Interviewer: A phenylalanine sits at the heart of this site on a Micromonosporaceae response regulator. The target sequence is: MALIMVVDDDVDVRDLIELTLRTDGHDVLSANDAPEALTAMRENQPDLLVTDQMMPGMTGLELIRAMREDHTIAEIPVILLTGADKHRDLFSVDRWLEKPFSPARLRSHVQALLNRSASHRS

The starting nanobody, numbered sequentially, is: QVQLVESGGGLVQAGGSLRLSCAASGRTLSSNSVGWFRQAPGKERESVAAIRGSRGRTHYADSVKGRFTISRDNSKNTVYLQMNSLKPEDTAVYYCAAPRSPYLMGESDFAYWGQGTQVTVSS

What surrounds that phenylalanine?

Designer: The binder's Phe37, Ser47, Ala50, His59, Met105 and Phe110 enclose it, at target position 91. Every structure and binding change here is computed, not measured.

Interviewer: Does predicted binding rise after G35K, R57Q, H59F and E107R?

Designer: No, it falls sharply. Binder His59 originally contacts target Phe91, Val93 and Asp94, and Arg57 meets target Pro77, while Gly35 and Glu107 only graze the site. No reliable pose emerges, so no single substitution can be blamed.

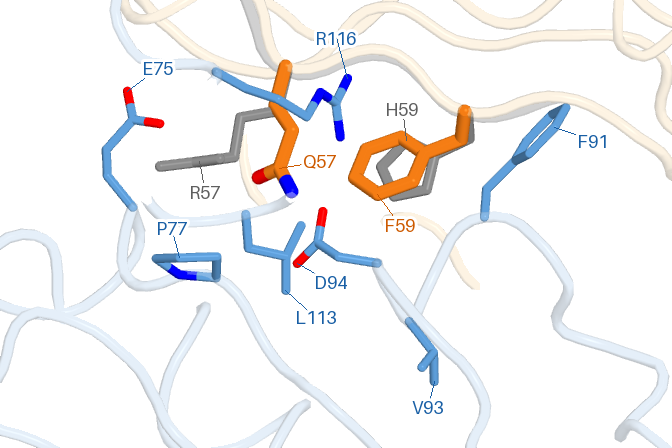
R57Q and H59F overlaid on the earlier pose near Pro77, Phe91 and Asp94, with old side chains gray, new ones orange and target residues blue. Only one of the repeated predictions is pictured each time, with dashes for its possible hydrogen bonds; a bond that most other predictions lack is treated as absent in the text.

Interviewer: Does A50F leave binding intact?

Designer: No, the prediction is severe impairment, with no dependable pose. Ala50 in CDR2 lies against target Phe91, probably leaving no room for another ring.

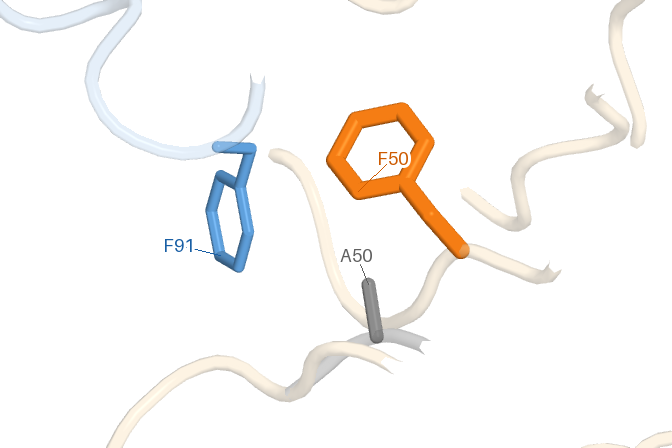
A50F beside target Phe91.

Interviewer: Is S54I better, worse or a tie?

Designer: A predicted tie. This CDR2 residue trades a side-chain hydrogen bond to target Glu75 for packing, and its backbone bond survives, which may be enough. The starting design remains the current lead.

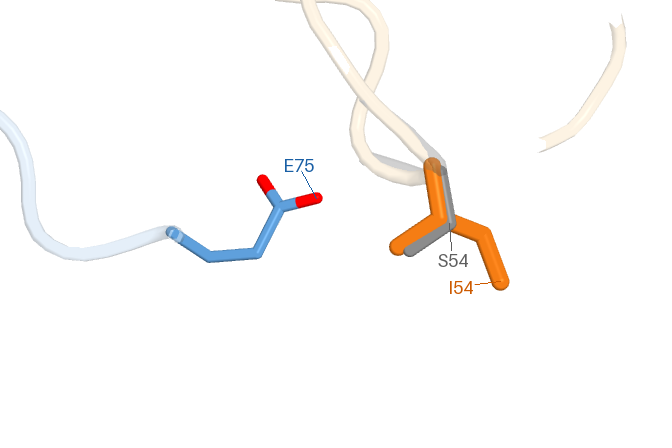
S54I beside target Glu75.

Interviewer: Suppose R52Y, S54K, R57V and H59N are present. Is this a poorer binder?

Designer: Yes, a far poorer one is predicted. These substitutions replace the CDR2 side chains facing target Glu75, Pro77, Phe91 and Asp94, including Arg52, which forms a salt bridge with Asp94. The new contacts are too uncertain to read.

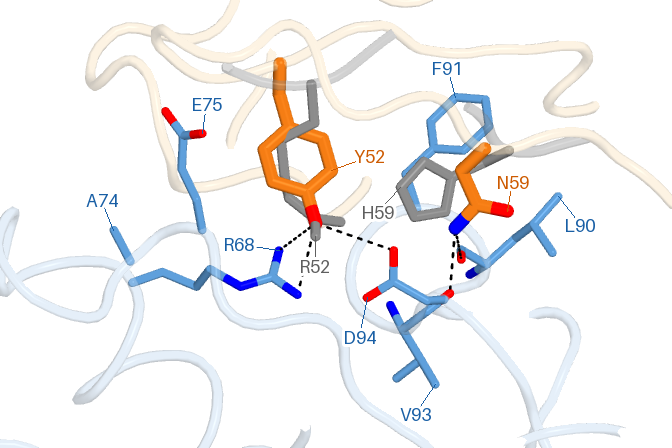
R52Y and H59N near target Arg68, Phe91 and Asp94.

Interviewer: What happens with R52Q, R55Y, R57N and G106T?

Designer: Predicted binding deteriorates badly, without a settled pose. Binder Arg55 originally touches target Glu75, and Gly106 skims target Asp89 and Ser92. Glutamine cannot reproduce Arg52's salt bridge, one possible cause among several.

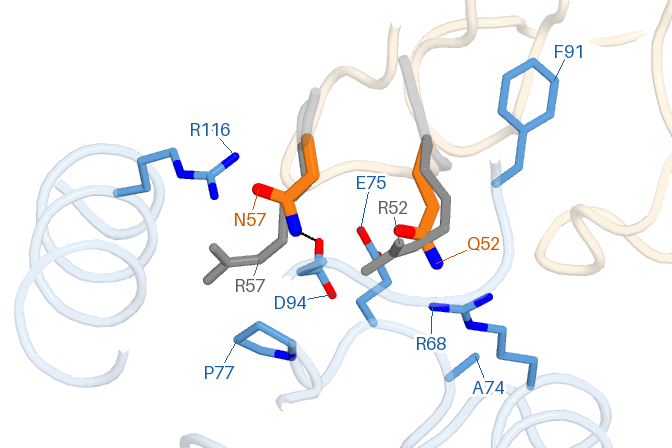
R57N and R52Q near target Glu75, Pro77 and Asp94.

Interviewer: Does binding rise after L104Q?

Designer: No, the prediction stays flat. In CDR3, leucine rests against target Arg65, Arg68 and Glu69. Glutamine concentrates on Arg65 and hydrogen-bonds to its backbone, apparently an even exchange.

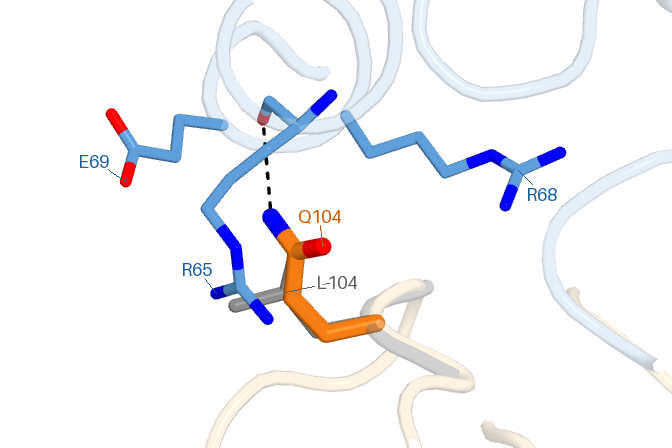
L104Q beside target Arg65, Arg68 and Glu69.

Interviewer: Do S31T, R55N, R57D and M105A leave binding intact?

Designer: No, they greatly impair modelled binding, and the pose is unresolved. Ser31 has no stable contact to lose, but the arginines meet target Glu75 and Pro77. Shortening Met105 may uncover target Phe91, and Asp57 could repel target Asp94.

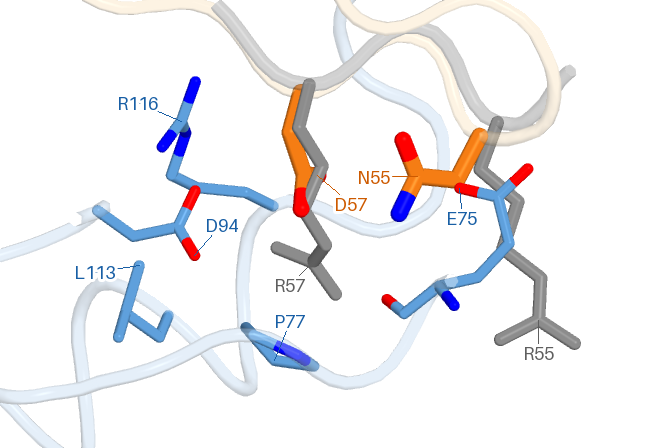
R57D and R55N overlaid on the earlier pose near target Glu75, Pro77 and Asp94.

Interviewer: Better, worse or tie for G56A, R57I and L104Q?

Designer: Better, by prediction, and this becomes the current lead. Ile57 keeps the contact with target Pro77, adds target Asp94, and removes a positive charge beside target Arg116. Binder Arg52 also gains a hydrogen bond to target Ile76's backbone. Ala56 makes no stable contact and L104Q alone ties, so I suspect isoleucine, though nothing isolates it.

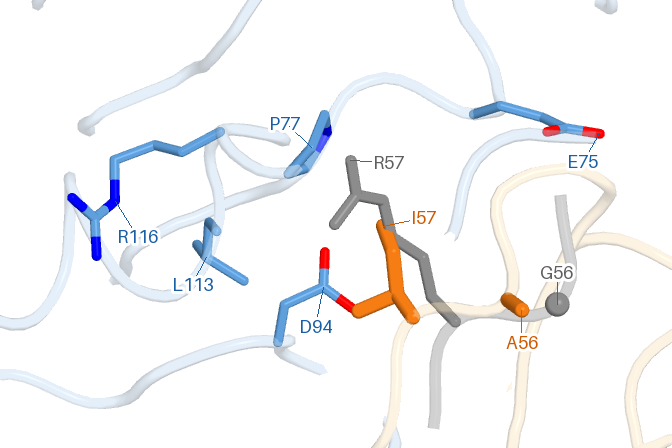
R57I and G56A near target Pro77, Asp94 and Arg116.

Interviewer: Suppose the current lead carries R52E. Is it poorer?

Designer: Yes, far poorer in the prediction, with no trustworthy pose. Despite nearby target Arg68, binder Arg52 pairs with target Asp94 and hydrogen-bonds to the backbone of Ala74 and Ile76. Glutamate would presumably repel Asp94 and cannot donate those bonds.

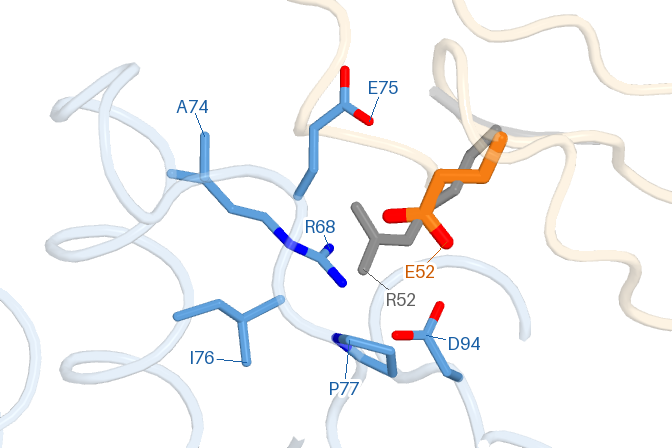
R52E overlaid on the earlier pose near target Ala74, Ile76 and Asp94.

Interviewer: What happens with R55A, H59I, Y103F and D109Q?

Designer: Binding is predicted to improve, making this the current lead. Position 55 shifts from target Pro77 to His120. Ile59 gives up histidine's hydrogen bonds but reaches target Leu90 as well as Phe91 and Asp94. Phe103 stays against target His71, Ala74 and Glu75, while Gln109 loses the salt bridge to target Arg65. Better nonpolar packing may explain the gain, but the credit belongs to the group.

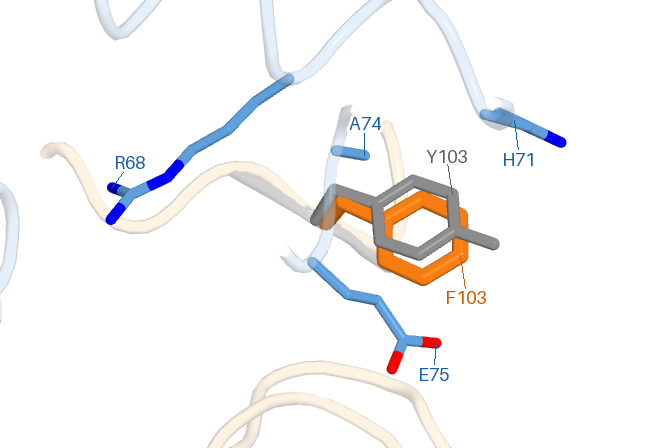
Y103F beside target Arg68, His71, Ala74 and Glu75.

Interviewer: Does binding rise after R52K?

Designer: No, predicted binding falls steeply, with no convincing pose. Lysine keeps the charge, so charge alone seems insufficient. Arginine's broad, flat tip can probably engage target Asp94 and the Ala74 and Ile76 backbone together in a way lysine cannot.

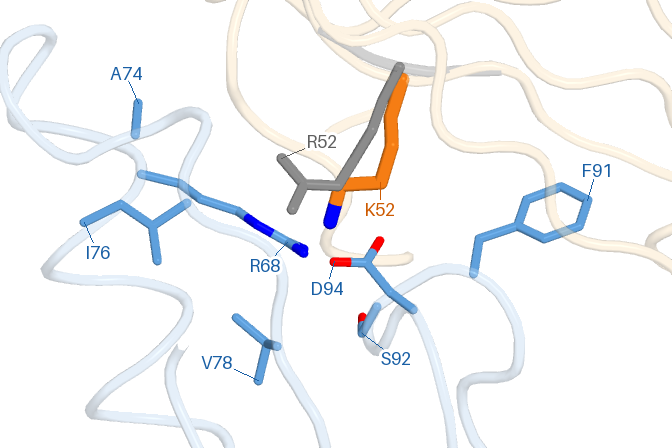
R52K overlaid on the earlier pose near target Ala74, Ile76 and Asp94.

Interviewer: Do S54R, I57S and F103Y leave binding intact?

Designer: No, they impair predicted binding. Arg54 loses serine's contacts with target His120 and its side-chain bond to Glu75. Ser57 loses target Pro77 and only brushes Asp94. Tyr103 gains a hydrogen bond to target Glu75, which apparently cannot compensate.

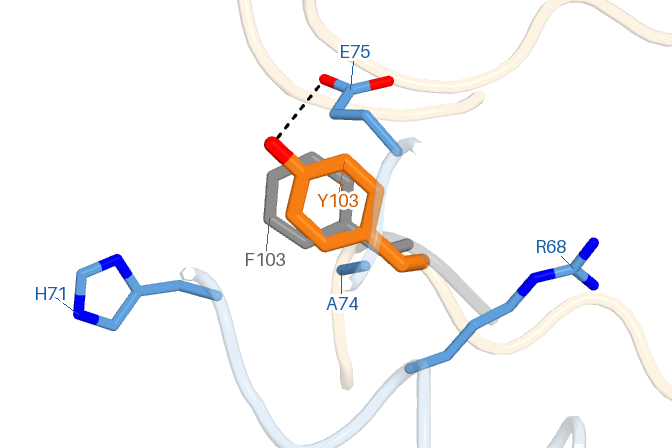
F103Y beside target Arg68, His71, Ala74 and Glu75.

Interviewer: How would you tag A55N, A56G and I57N: better, worse or tie?

Designer: Much worse, as modelled. Asn55 adds hydrogen bonds to target Glu75 and His120, but Gly56 loses the backbone bond that Ala56 now makes to target Arg116, and Asn57 only skims target Pro77 and Asp94. Lost packing and a floppier loop may outweigh the new bonds.

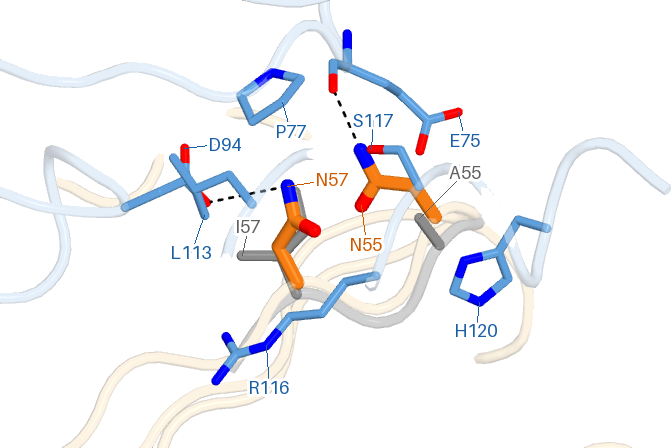
I57N and A55N near target Glu75, Pro77, Arg116 and His120.

Interviewer: Suppose Q109D is present. Is the binder poorer?

Designer: No, a better one is predicted, and it becomes the current lead. Glutamine hardly reaches target Arg65, whereas aspartate restores the salt bridge. Binder Gly106 also gains a backbone hydrogen bond to target Ser92. The earlier group therefore probably succeeds despite D109Q.

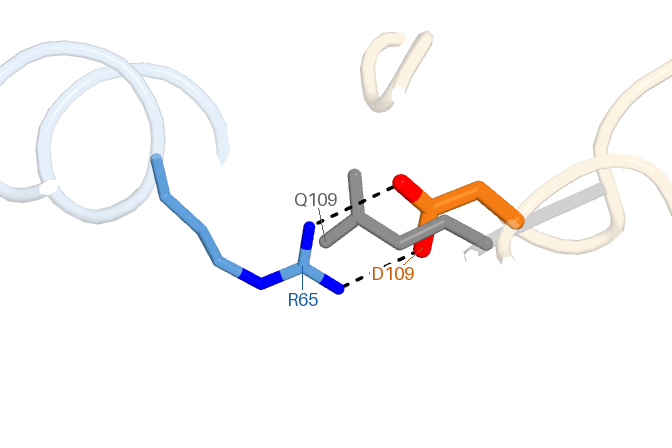
Q109D beside target Arg65.

Interviewer: What happens with G106R?

Designer: Binding probably stays level, so the current lead stands. This CDR3 arginine keeps the backbone bond to target Ser92 and adds a salt bridge to target Asp89, while binder Glu107 engages target Arg88. The contacts don't explain why no gain is predicted.

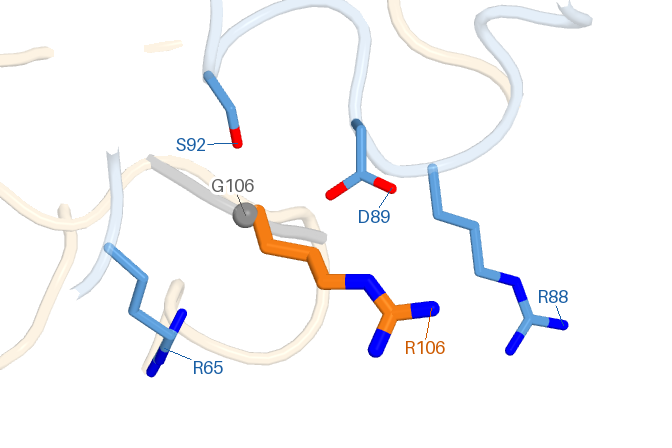
G106R near target Arg88, Asp89 and Ser92.

Interviewer: Does binding rise after G53D, M105D and D109K?

Designer: No, it is predicted to fall heavily, and no firm pose emerges. Binder Gly53 originally grazes target Glu75, Met105 covers target Phe91, and Asp109 pairs with target Arg65. Any of them could be responsible, since the substitutions put like charges together and a charge where the ring needs nonpolar cover.

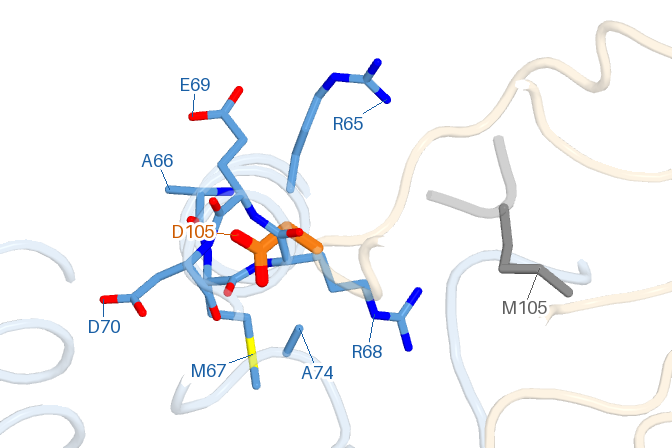
M105D overlaid on the earlier pose near target Arg65, Arg68 and Glu69.

Interviewer: Which design comes out best?

Designer: The one from the Q109D step, with a confidently modelled interface and far better predicted binding than the start. It carries R55A, G56A, R57I, H59I, Y103F and L104Q: QVQLVESGGGLVQAGGSLRLSCAASGRTLSSNSVGWFRQAPGKERESVAAIRGSAAITIYADSVKGRFTISRDNSKNTVYLQMNSLKPEDTAVYYCAAPRSPFQMGESDFAYWGQGTQVTVSS

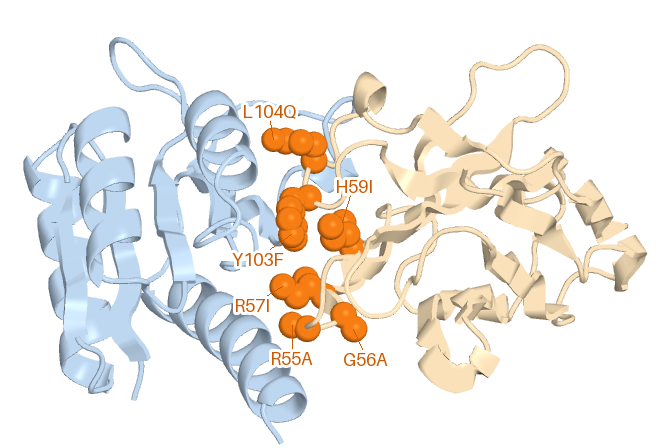
The final complex, with the target pale blue, the binder pale orange and side chains that differ from the start as orange spheres.

Interviewer: What does this target want from a binder?

Designer: The predictions favor a snug, largely nonpolar enclosure for target Phe91, with small Ala50 alongside Phe37, Ile59, Met105 and Phe110. They favor arginine specifically at binder position 52, facing target Asp94, and aspartate at 109, facing target Arg65. Alanines at 55 and 56, isoleucines at 57 and 59, and Phe103 belong to successful groups, so their individual value is less certain. Binder positions 54, 104 and 106 tolerate the single substitutions tried. The predictions argue against bulk at 50, replacing Arg52 even with lysine, and, more tentatively, trading Ile57 for a small polar residue or disturbing Met105. An extra hydrogen bond or salt bridge does not by itself promise a predicted gain.